# Tuning a nanobody against ribosomal silencing factor RsfS

The target is ribosomal silencing factor RsfS from the PVC group of bacteria.

Target sequence: MKNETLEIAKKAREALIAKKGEDIIILDVRKLSSVTDFYLVATGRNGPHIKALINEAEAVLSREGLKHYRKAGTSDSEWMVIDFMDLVVHVFSPTTRKYYELERLWSDARIVS

Starting nanobody, numbered sequentially along the chain like the target: QVQLQESGGGLVQPGGSLRLSCAASGFTSSIFVMGWFRQAPGKEREFVAASIGGGRITNYADSVKGRFTISTDNAKNTVYLQMNSLNSGDTAVYYCAAIVGFRGPPFAAEMYDYWGQGTQVTVSS

Backbone model:
């Protein structure tokens, strides 16, 4: 088993930190899910910031050789996603992150330090 | 063979009610979202409602909030849409859809991996 996707996810996390993303976590779900290996989750302050974070994540992950399967959401939806199959990137507004409490749905996942 | 099968559509008078059902079968991975979309003639498909995490969270389009209720029977892998106070604007083909795994928001049709064939709801006096 290779950790290549994990190391690529860590690079994207650092890039989102540099873009002032908040509450940025990587969830390792390899033991819990058959549909993906990792989630990268971040909070953007508003619509333009959420879009900037998604664009930065896309740029970094594409540079590392990942091809996205699909994208969803808009900045006015307060929740945007890029699905790279083995890694799924979610960016939420603060309100949307709190409302859906989606971290609770995978509370048994390991948070990657 | 993965299947989503809608039922419960039909003709109803304005102000009436219908209950739609969607039974899921053949799935080998956990269903994360079961959702309802609808499409009226000449219009784009629009989000109606979703049950997330087996009903832990529900989401509704503004146009149906307060009138429609989504519920689940997890033992049967079935989702229900109770539609009350129906009006002519609710006339459409209603589609059940599913997302396997946590991969995207429930309101975005492009995130849904599986779709049913649809059931017609017609509100007419």
């Amino acid at each position: 088993m290779k950790n290549e996707t994990l190391e690529i996810a860590k690079k994207a996390r650092e890039a989102l930190i540099a873009k002032k993303g908040e509450d940025i976590i990587i969830l390792d779900v390899r033991k819990l899910s058959s549909v993906t290996d990792f989630y990268l989750v971040a909070t953007g302050r508003n619509g333009p910031h959420i879009k900037a974070l998604i664009n930065e994540a896309e740029a970094v992950l594409s540079r590392e050789g990942l091809k996205h399967y699909r994208k969803a959401g808009t900045s006015d939806s307060e929740w945007m996603v890029i699905d790279f199959m083995d890694l799924v990137v979610h960016v939420f507004s603060p309100t949307t992150r709190k409302y859906y409490e989606l971290e609770r749905l995978w509370s048994d996942a390991r948070i990657v330090s | 063979q993965v299947q989503l099968q809608e039922s419960g559509g039909g003709l109803v008078q304005p102000g009436g009610s219908l209950r739609l059902s969607c039974a899921a079968s053949g799935f080998t991975s956990s269903i994360f979202v079961m959702g309802w979309f609808r499409q009226a003639p000449g219009k784009e498909r629009e989000f109606v409602a979703a049950s997330i995490g087996g009903g832990r969270i529900t989401n509704y389009a503004d146009s149906v909030k307060g009138r429609f209720t989504i519920s689940t029977d997890n033992a049967k892998n079935t989702v229900y849409l109770q539609m009350n106070s129906l009006n002519s604007g609710d006339t459409a083909v209603y589609y059940c859809a599913a997302i396997v795994g946590f991969r995207g928001p429930p309101f975005a049709a492009e995130m849904y991996d599986y779709w049913g064939q649809g059931t017609q709801v017609t509100v007419s006096s």

All structures and effects described here were predicted by computer and judged at the binding interface, and none was measured.

## 1. S29L

Replacing S29 in the nanobody's CDR1 with leucine left computed binding about the same. The serine had formed a hydrogen bond with target S34, while leucine found no lasting partner. Elsewhere, binder F32 lost target L105 and binder V100 met target V35, among other shifts. The hydrogen bond appeared dispensable, and the starting sequence remained the working design.

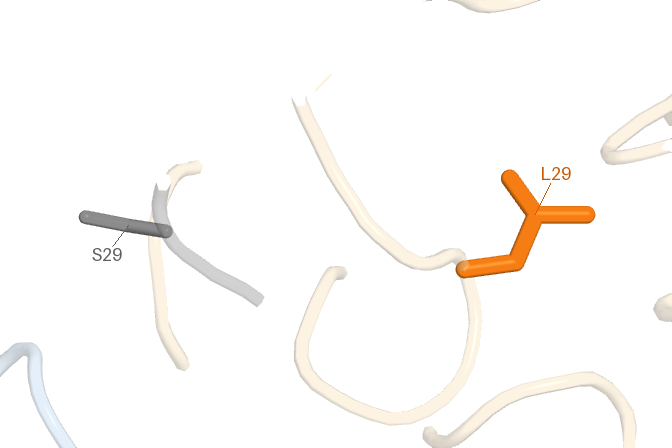
S29L, with the old binder overlaid on the new pose, the old side chain gray and the new one orange; target residues, blue in these close-ups, are too distant to appear here. In every panel, a dashed line is a polar contact in that particular model; only those that persist from model to model count as bonds in the text.

## 2. I52N

I52N, in CDR2, was predicted to impair binding. Isoleucine had rested against the ring of target Y100, and with asparagine the complex could not be modelled reliably. A polar amide is probably a poor substitute for a hydrocarbon beside that ring. I52 stayed.

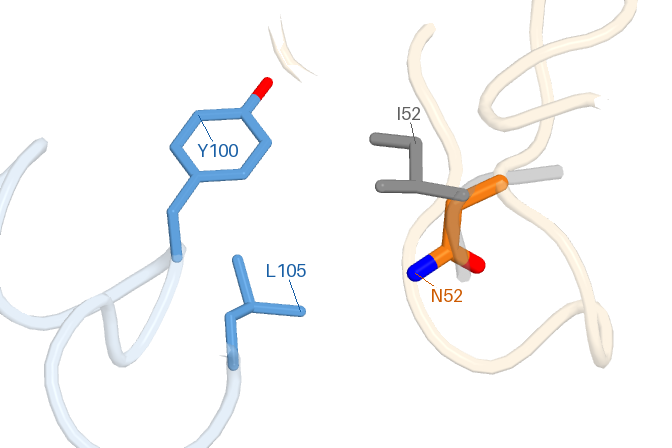
I52N with target Y100 and L105.

## 3. V33A

Trimming CDR1's V33 to alanine made little difference to computed binding. Neither side chain held a consistent contact with the target. Binder F32 picked up target W79, while binder R56 left target L105 and binder R103 lost its hydrogen bond to the backbone of target M85. The replacement was not kept.

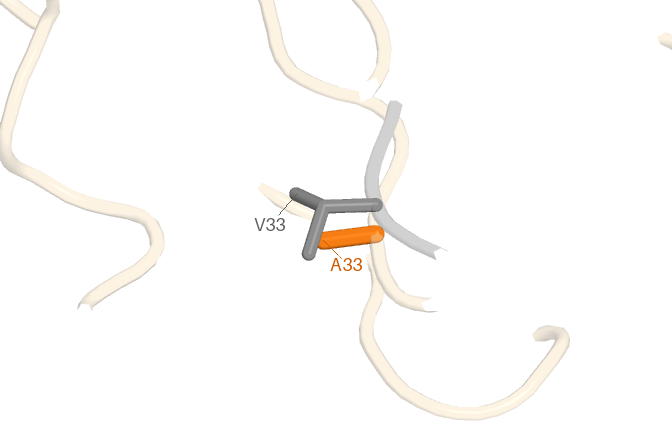
V33A, with no target residue near enough to draw.

## 4. R56T

With R56T in CDR2, predicted binding was essentially unchanged. Threonine lay against target L105 as arginine had, suggesting that this contact needed neither length nor charge. Binder I57 also reached that leucine, but binder F102 and P105 lost some of their contacts with the target's strands. The working design kept R56.

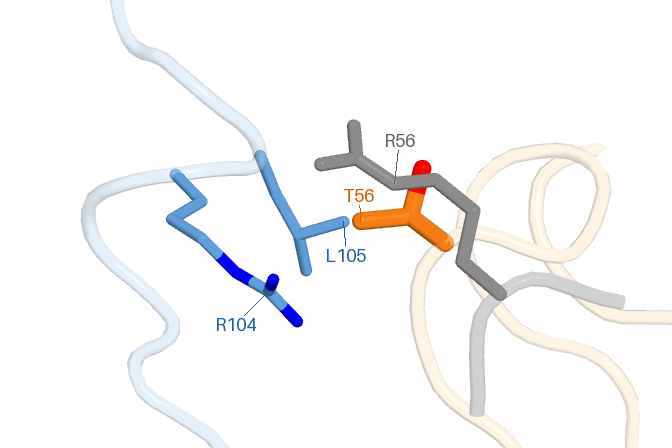
R56T with target R104 and L105.

## 5. E110L and Y112Q

The CDR3 replacements E110L and Y112Q were together expected to hurt. Both binder positions only grazed target R70, before and after, and E110 had also brushed target K71 and A72. Removing a negative charge near basic residues may have cost something, but such faint contacts explain little, and neither replacement was tested alone. Both were dropped.

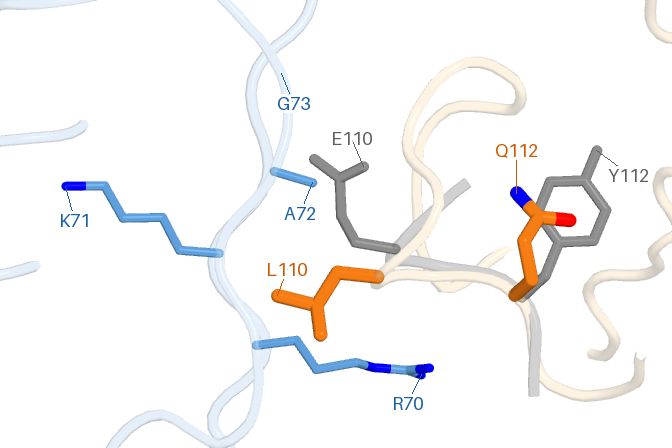
E110L and Y112Q with target R70, K71, A72 and G73.

## 6. F102W and G104R

Computed binding went up with F102W and G104R in CDR3. The phenylalanine had sat against target W79, H90 and L102. Tryptophan kept those partners and extended to target Y39, V41, F92, E103 and W106, while its backbone hydrogen bond went to H90 in place of Y39. The larger ring system plausibly filled this mostly aromatic pocket better.

The new binder R104 lay against target A72, where glycine had only skimmed the nearby strands. Binder F32 and F107 gained contact with target W79, though the salt bridge from binder D113 to target R70 disappeared. The credit belongs to the pair, and both entered the working design.

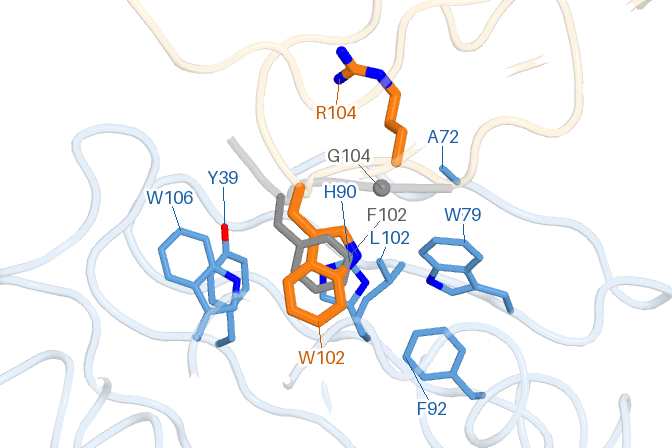
F102W and G104R with target Y39, A72, W79, H90, F92, L102 and W106.

## 7. I57F

Putting phenylalanine at CDR2's I57 was predicted to impair binding. Isoleucine had touched both Y99 and Y100 on a target helix. The ring kept Y100 but traded Y99 for target L102, so a bigger hydrophobic group seems to have fitted the tyrosine pair less well. I57 was retained.

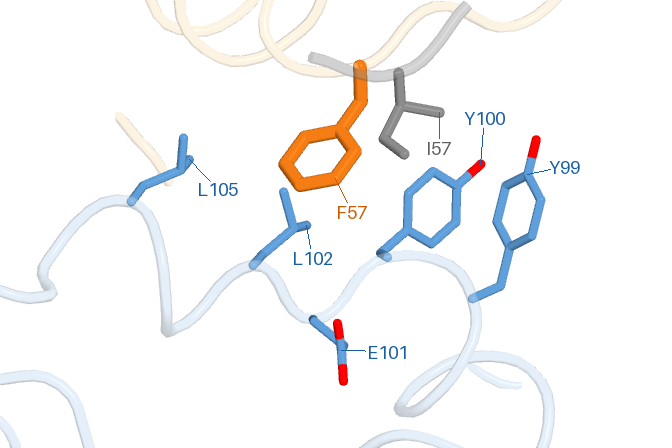
I57F with target Y99, Y100, E101, L102 and L105.

## 8. N59D and W102L

Combining N59D in CDR2 with W102L in CDR3 sent computed binding down. Asparagine had hydrogen-bonded to target Y100, which aspartate hardly reached. The binder's new leucine stayed in the pocket and kept the backbone bond to target H90, but lost target V41, F92 and E103. Either the missing hydrogen bond or the emptier pocket could account for the decline, and the variant was set aside.

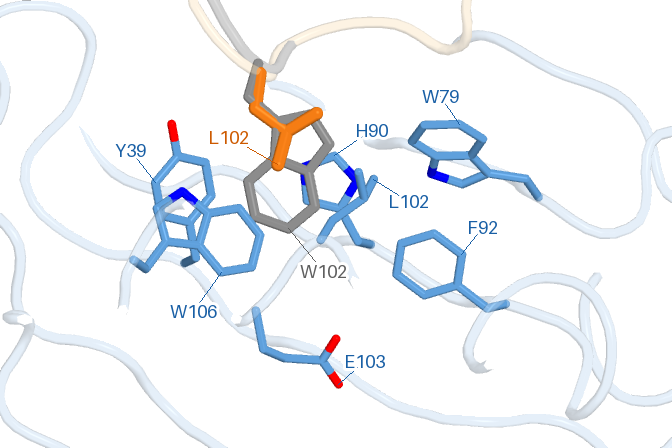
W102L with target Y39, W79, H90, F92, L102, E103 and W106.

## 9. R104H and P105Y

R104H with P105Y, both in CDR3, was expected to hurt badly. Binder R104 had leaned on target A72, and binder P105 had nestled against target A72, W79 and V81. The variant had no dependable modelled position on the target. Tyrosine may have crowded this surface or loosened a loop that proline held in shape, though the histidine could also be responsible. Neither was adopted.

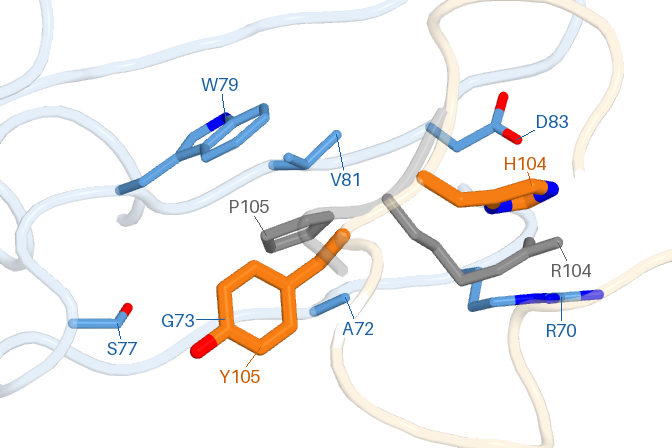
R104H and P105Y with target R70, A72, G73, S77, W79, V81 and D83.

## 10. G101Y and R104V

Computed binding fell steeply for the CDR3 pair G101Y and R104V. Binder G101 had only brushed target V35, and binder R104 had contacted target A72. The new pose was too uncertain to interpret. Glycine permits backbone bends that tyrosine resists, so the loop may have been distorted next to W102, but the valine's share is unknown. The working design stood.

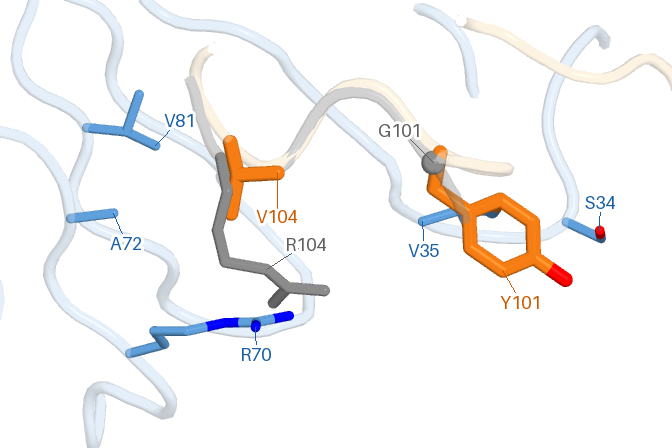
G101Y and R104V with target S34, V35, R70, A72 and V81.

## 11. W102N

On its own, W102N in CDR3 was predicted to impair binding severely. Tryptophan had spanned the pocket lined by target Y39, W79, H90, F92 and W106, and asparagine yielded no trustworthy complex. Phenylalanine and leucine had both occupied this site, which suggests that it calls for nonpolar bulk that a small amide cannot supply. W102 stayed.

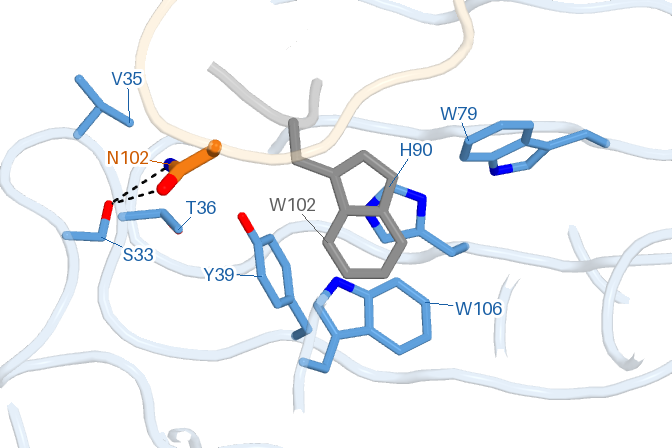
W102N with target S33, V35, T36, Y39, W79, H90 and W106.

## 12. T58I

T58I in CDR2 was expected neither to help nor to hurt appreciably. Both side chains made only glancing contact with target Y99, so the added hydrophobicity apparently had little to act on. Binder I52 also slipped off target Y100. The threonine remained.

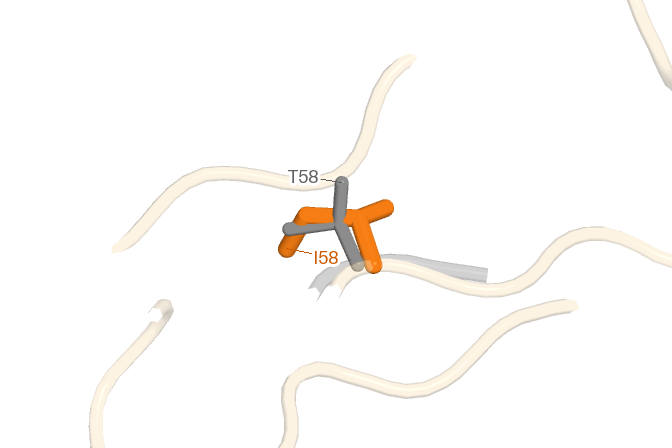
T58I, with no target residue within drawing distance.

## 13. I52T

Exchanging CDR2's I52 for threonine drove computed binding sharply down. Isoleucine had lain against target Y100, and the variant could not be placed with confidence. Threonine shares isoleucine's branching but is shorter and polar. Together with I52N, this suggests that the position needs a sizable nonpolar side chain, whether to meet the target or to support the loop. I52 was kept.

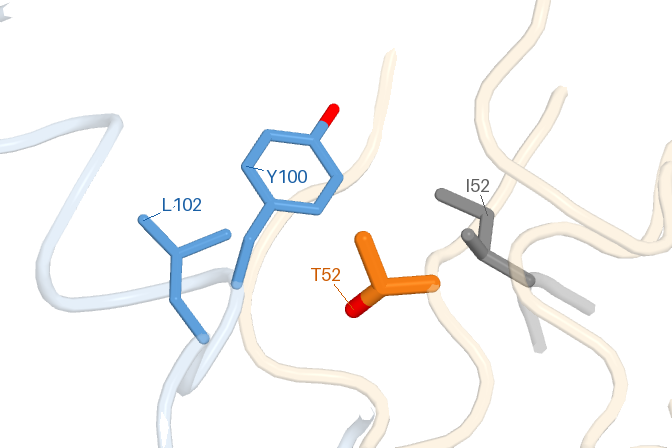
I52T with target Y100 and L102.

## 14. M111Y

M111Y in CDR3 was predicted to improve binding. Methionine had rested on target A72. Tyrosine preserved that contact and added a hydrogen bond to the backbone of target G73, while binder F107 gained target S77. Glycine leaves its backbone accessible, which likely suited a hydroxyl at the end of a rigid ring. Y111 joined the working design.

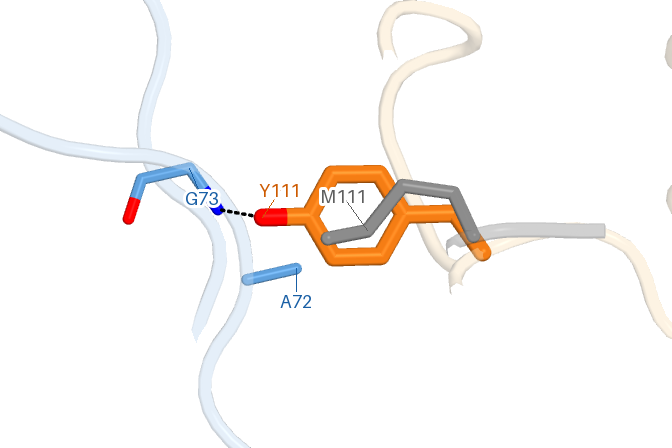
M111Y with target A72 and G73.

## 15. Y111F

Computed binding went down when Y111F removed that CDR3 hydroxyl. Phenylalanine lay against target A72 and G73 but could not form the hydrogen bond, and binder N59 also lost a bond to target Y99. Since the ring was still present, the comparison points to the hydroxyl as an important part of tyrosine's advantage. Y111 stayed.

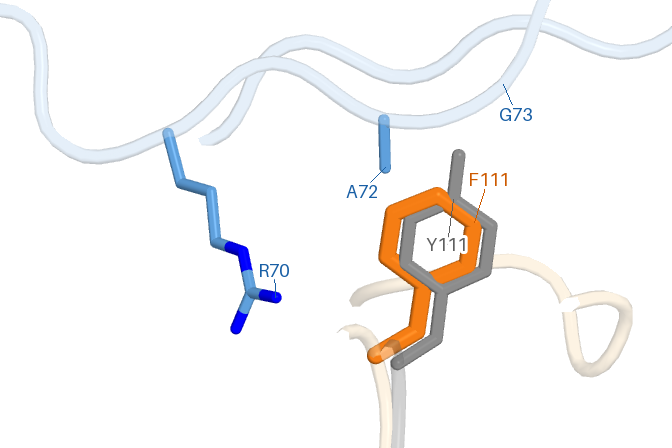
Y111F with target R70, A72 and G73.

## 16. W102Q and P105E

Together, W102Q and P105E in CDR3 were expected to hurt greatly. Binder W102 had filled the aromatic pocket, and binder P105 had covered target A72, W79 and V81. No credible pose emerged with the replacements. Putting an amide and an acid against largely nonpolar surfaces was probably unfavorable, though their effects cannot be separated. Both were discarded.

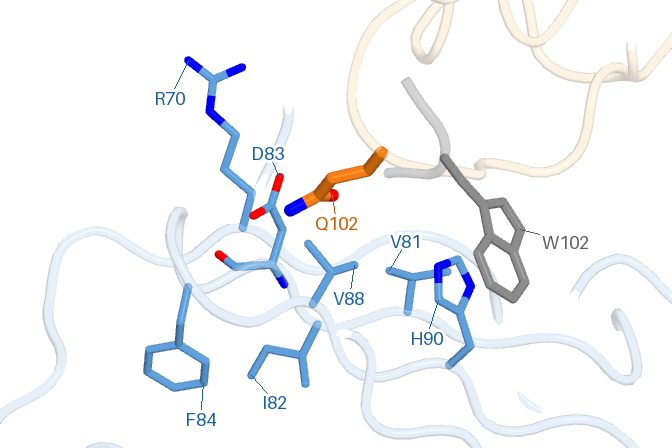
W102Q, with the variant overlaid on the earlier pose, near target R70, V81, I82, D83, F84, V88 and H90.

## 17. I57L and Y111H

Pairing I57L in CDR2 with Y111H in CDR3 produced a large drop in computed binding. Leucine held target Y100 but lost Y99, as phenylalanine had. Histidine kept target A72 without bonding to G73, perhaps because it is shorter than tyrosine. Binder N59 and F107 also lost their respective links to target Y99 and S77. Either replacement may have contributed, and neither was carried forward.

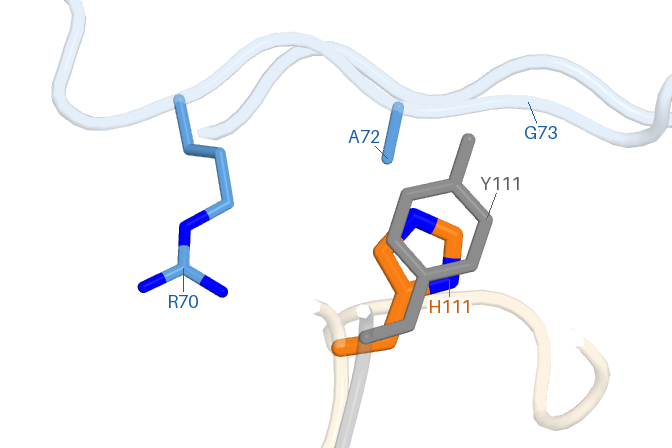
Y111H with target R70, A72 and G73.

## 18. I52V and W102N

I52V in CDR2 alongside W102N in CDR3 was predicted to impair binding heavily. In the working design, binder I52 now lay against target L102 and binder W102 filled its pocket, but the variant's pose was unreliable. W102N had caused a large decline by itself, so this says little about valine. The working design was unchanged.

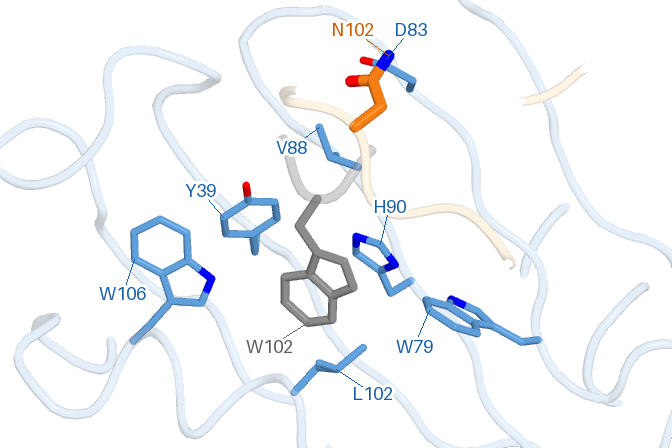
W102N, with the variant overlaid on the earlier pose, near target Y39, W79, D83, V88, H90, L102 and W106.

## What the predictions favor for RsfS

The best design was variant 14, carrying F102W, G104R and M111Y. Its predicted binding was far better than that of the start, with moderate confidence in the modelled interface.

Final sequence: QVQLQESGGGLVQPGGSLRLSCAASGFTSSIFVMGWFRQAPGKEREFVAASIGGGRITNYADSVKGRFTISTDNAKNTVYLQMNSLNSGDTAVYYCAAIVGWRRPPFAAEYYDYWGQGTQVTVSS

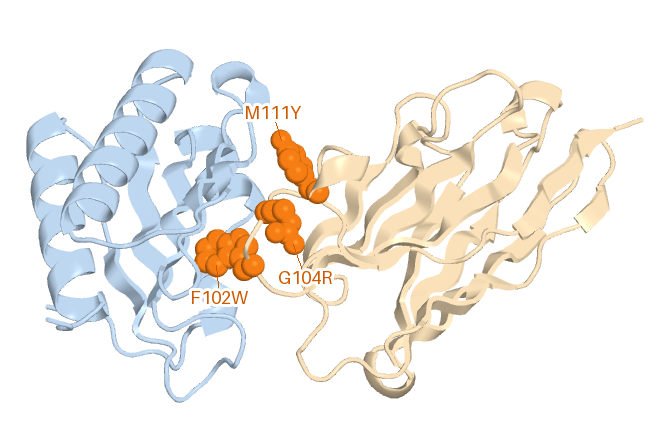
The final complex, with the target pale blue, the binder pale orange and side chains that differ from the start as orange spheres.

The predictions favor a large aromatic residue at binder position 102, with tryptophan filling the pocket around target Y39, W79, H90, F92 and W106. At binder 111 they favor tyrosine, whose hydroxyl can reach the backbone of target G73. Between them, binder P105, P106 and F107 covered target W79, and binder R103 formed a salt bridge with target D83, although only P105 of these was ever replaced. Binder R104 contacted target A72 but sat near the like charge of target R70, and its own value was never isolated.

In CDR2, the predictions favor isoleucine at 52 and 57, against the target's Y99, Y100 and L102, with binder N59 hydrogen-bonding to the tyrosines. Binder positions 29, 33, 56 and 58 tolerated the replacements tried. The changes to avoid are small polar side chains at binder 52 or 102, phenylalanine at 57 and loss of the hydroxyl at 111. Replacing binder G101 or P105 also looks risky, though that evidence comes only from paired replacements.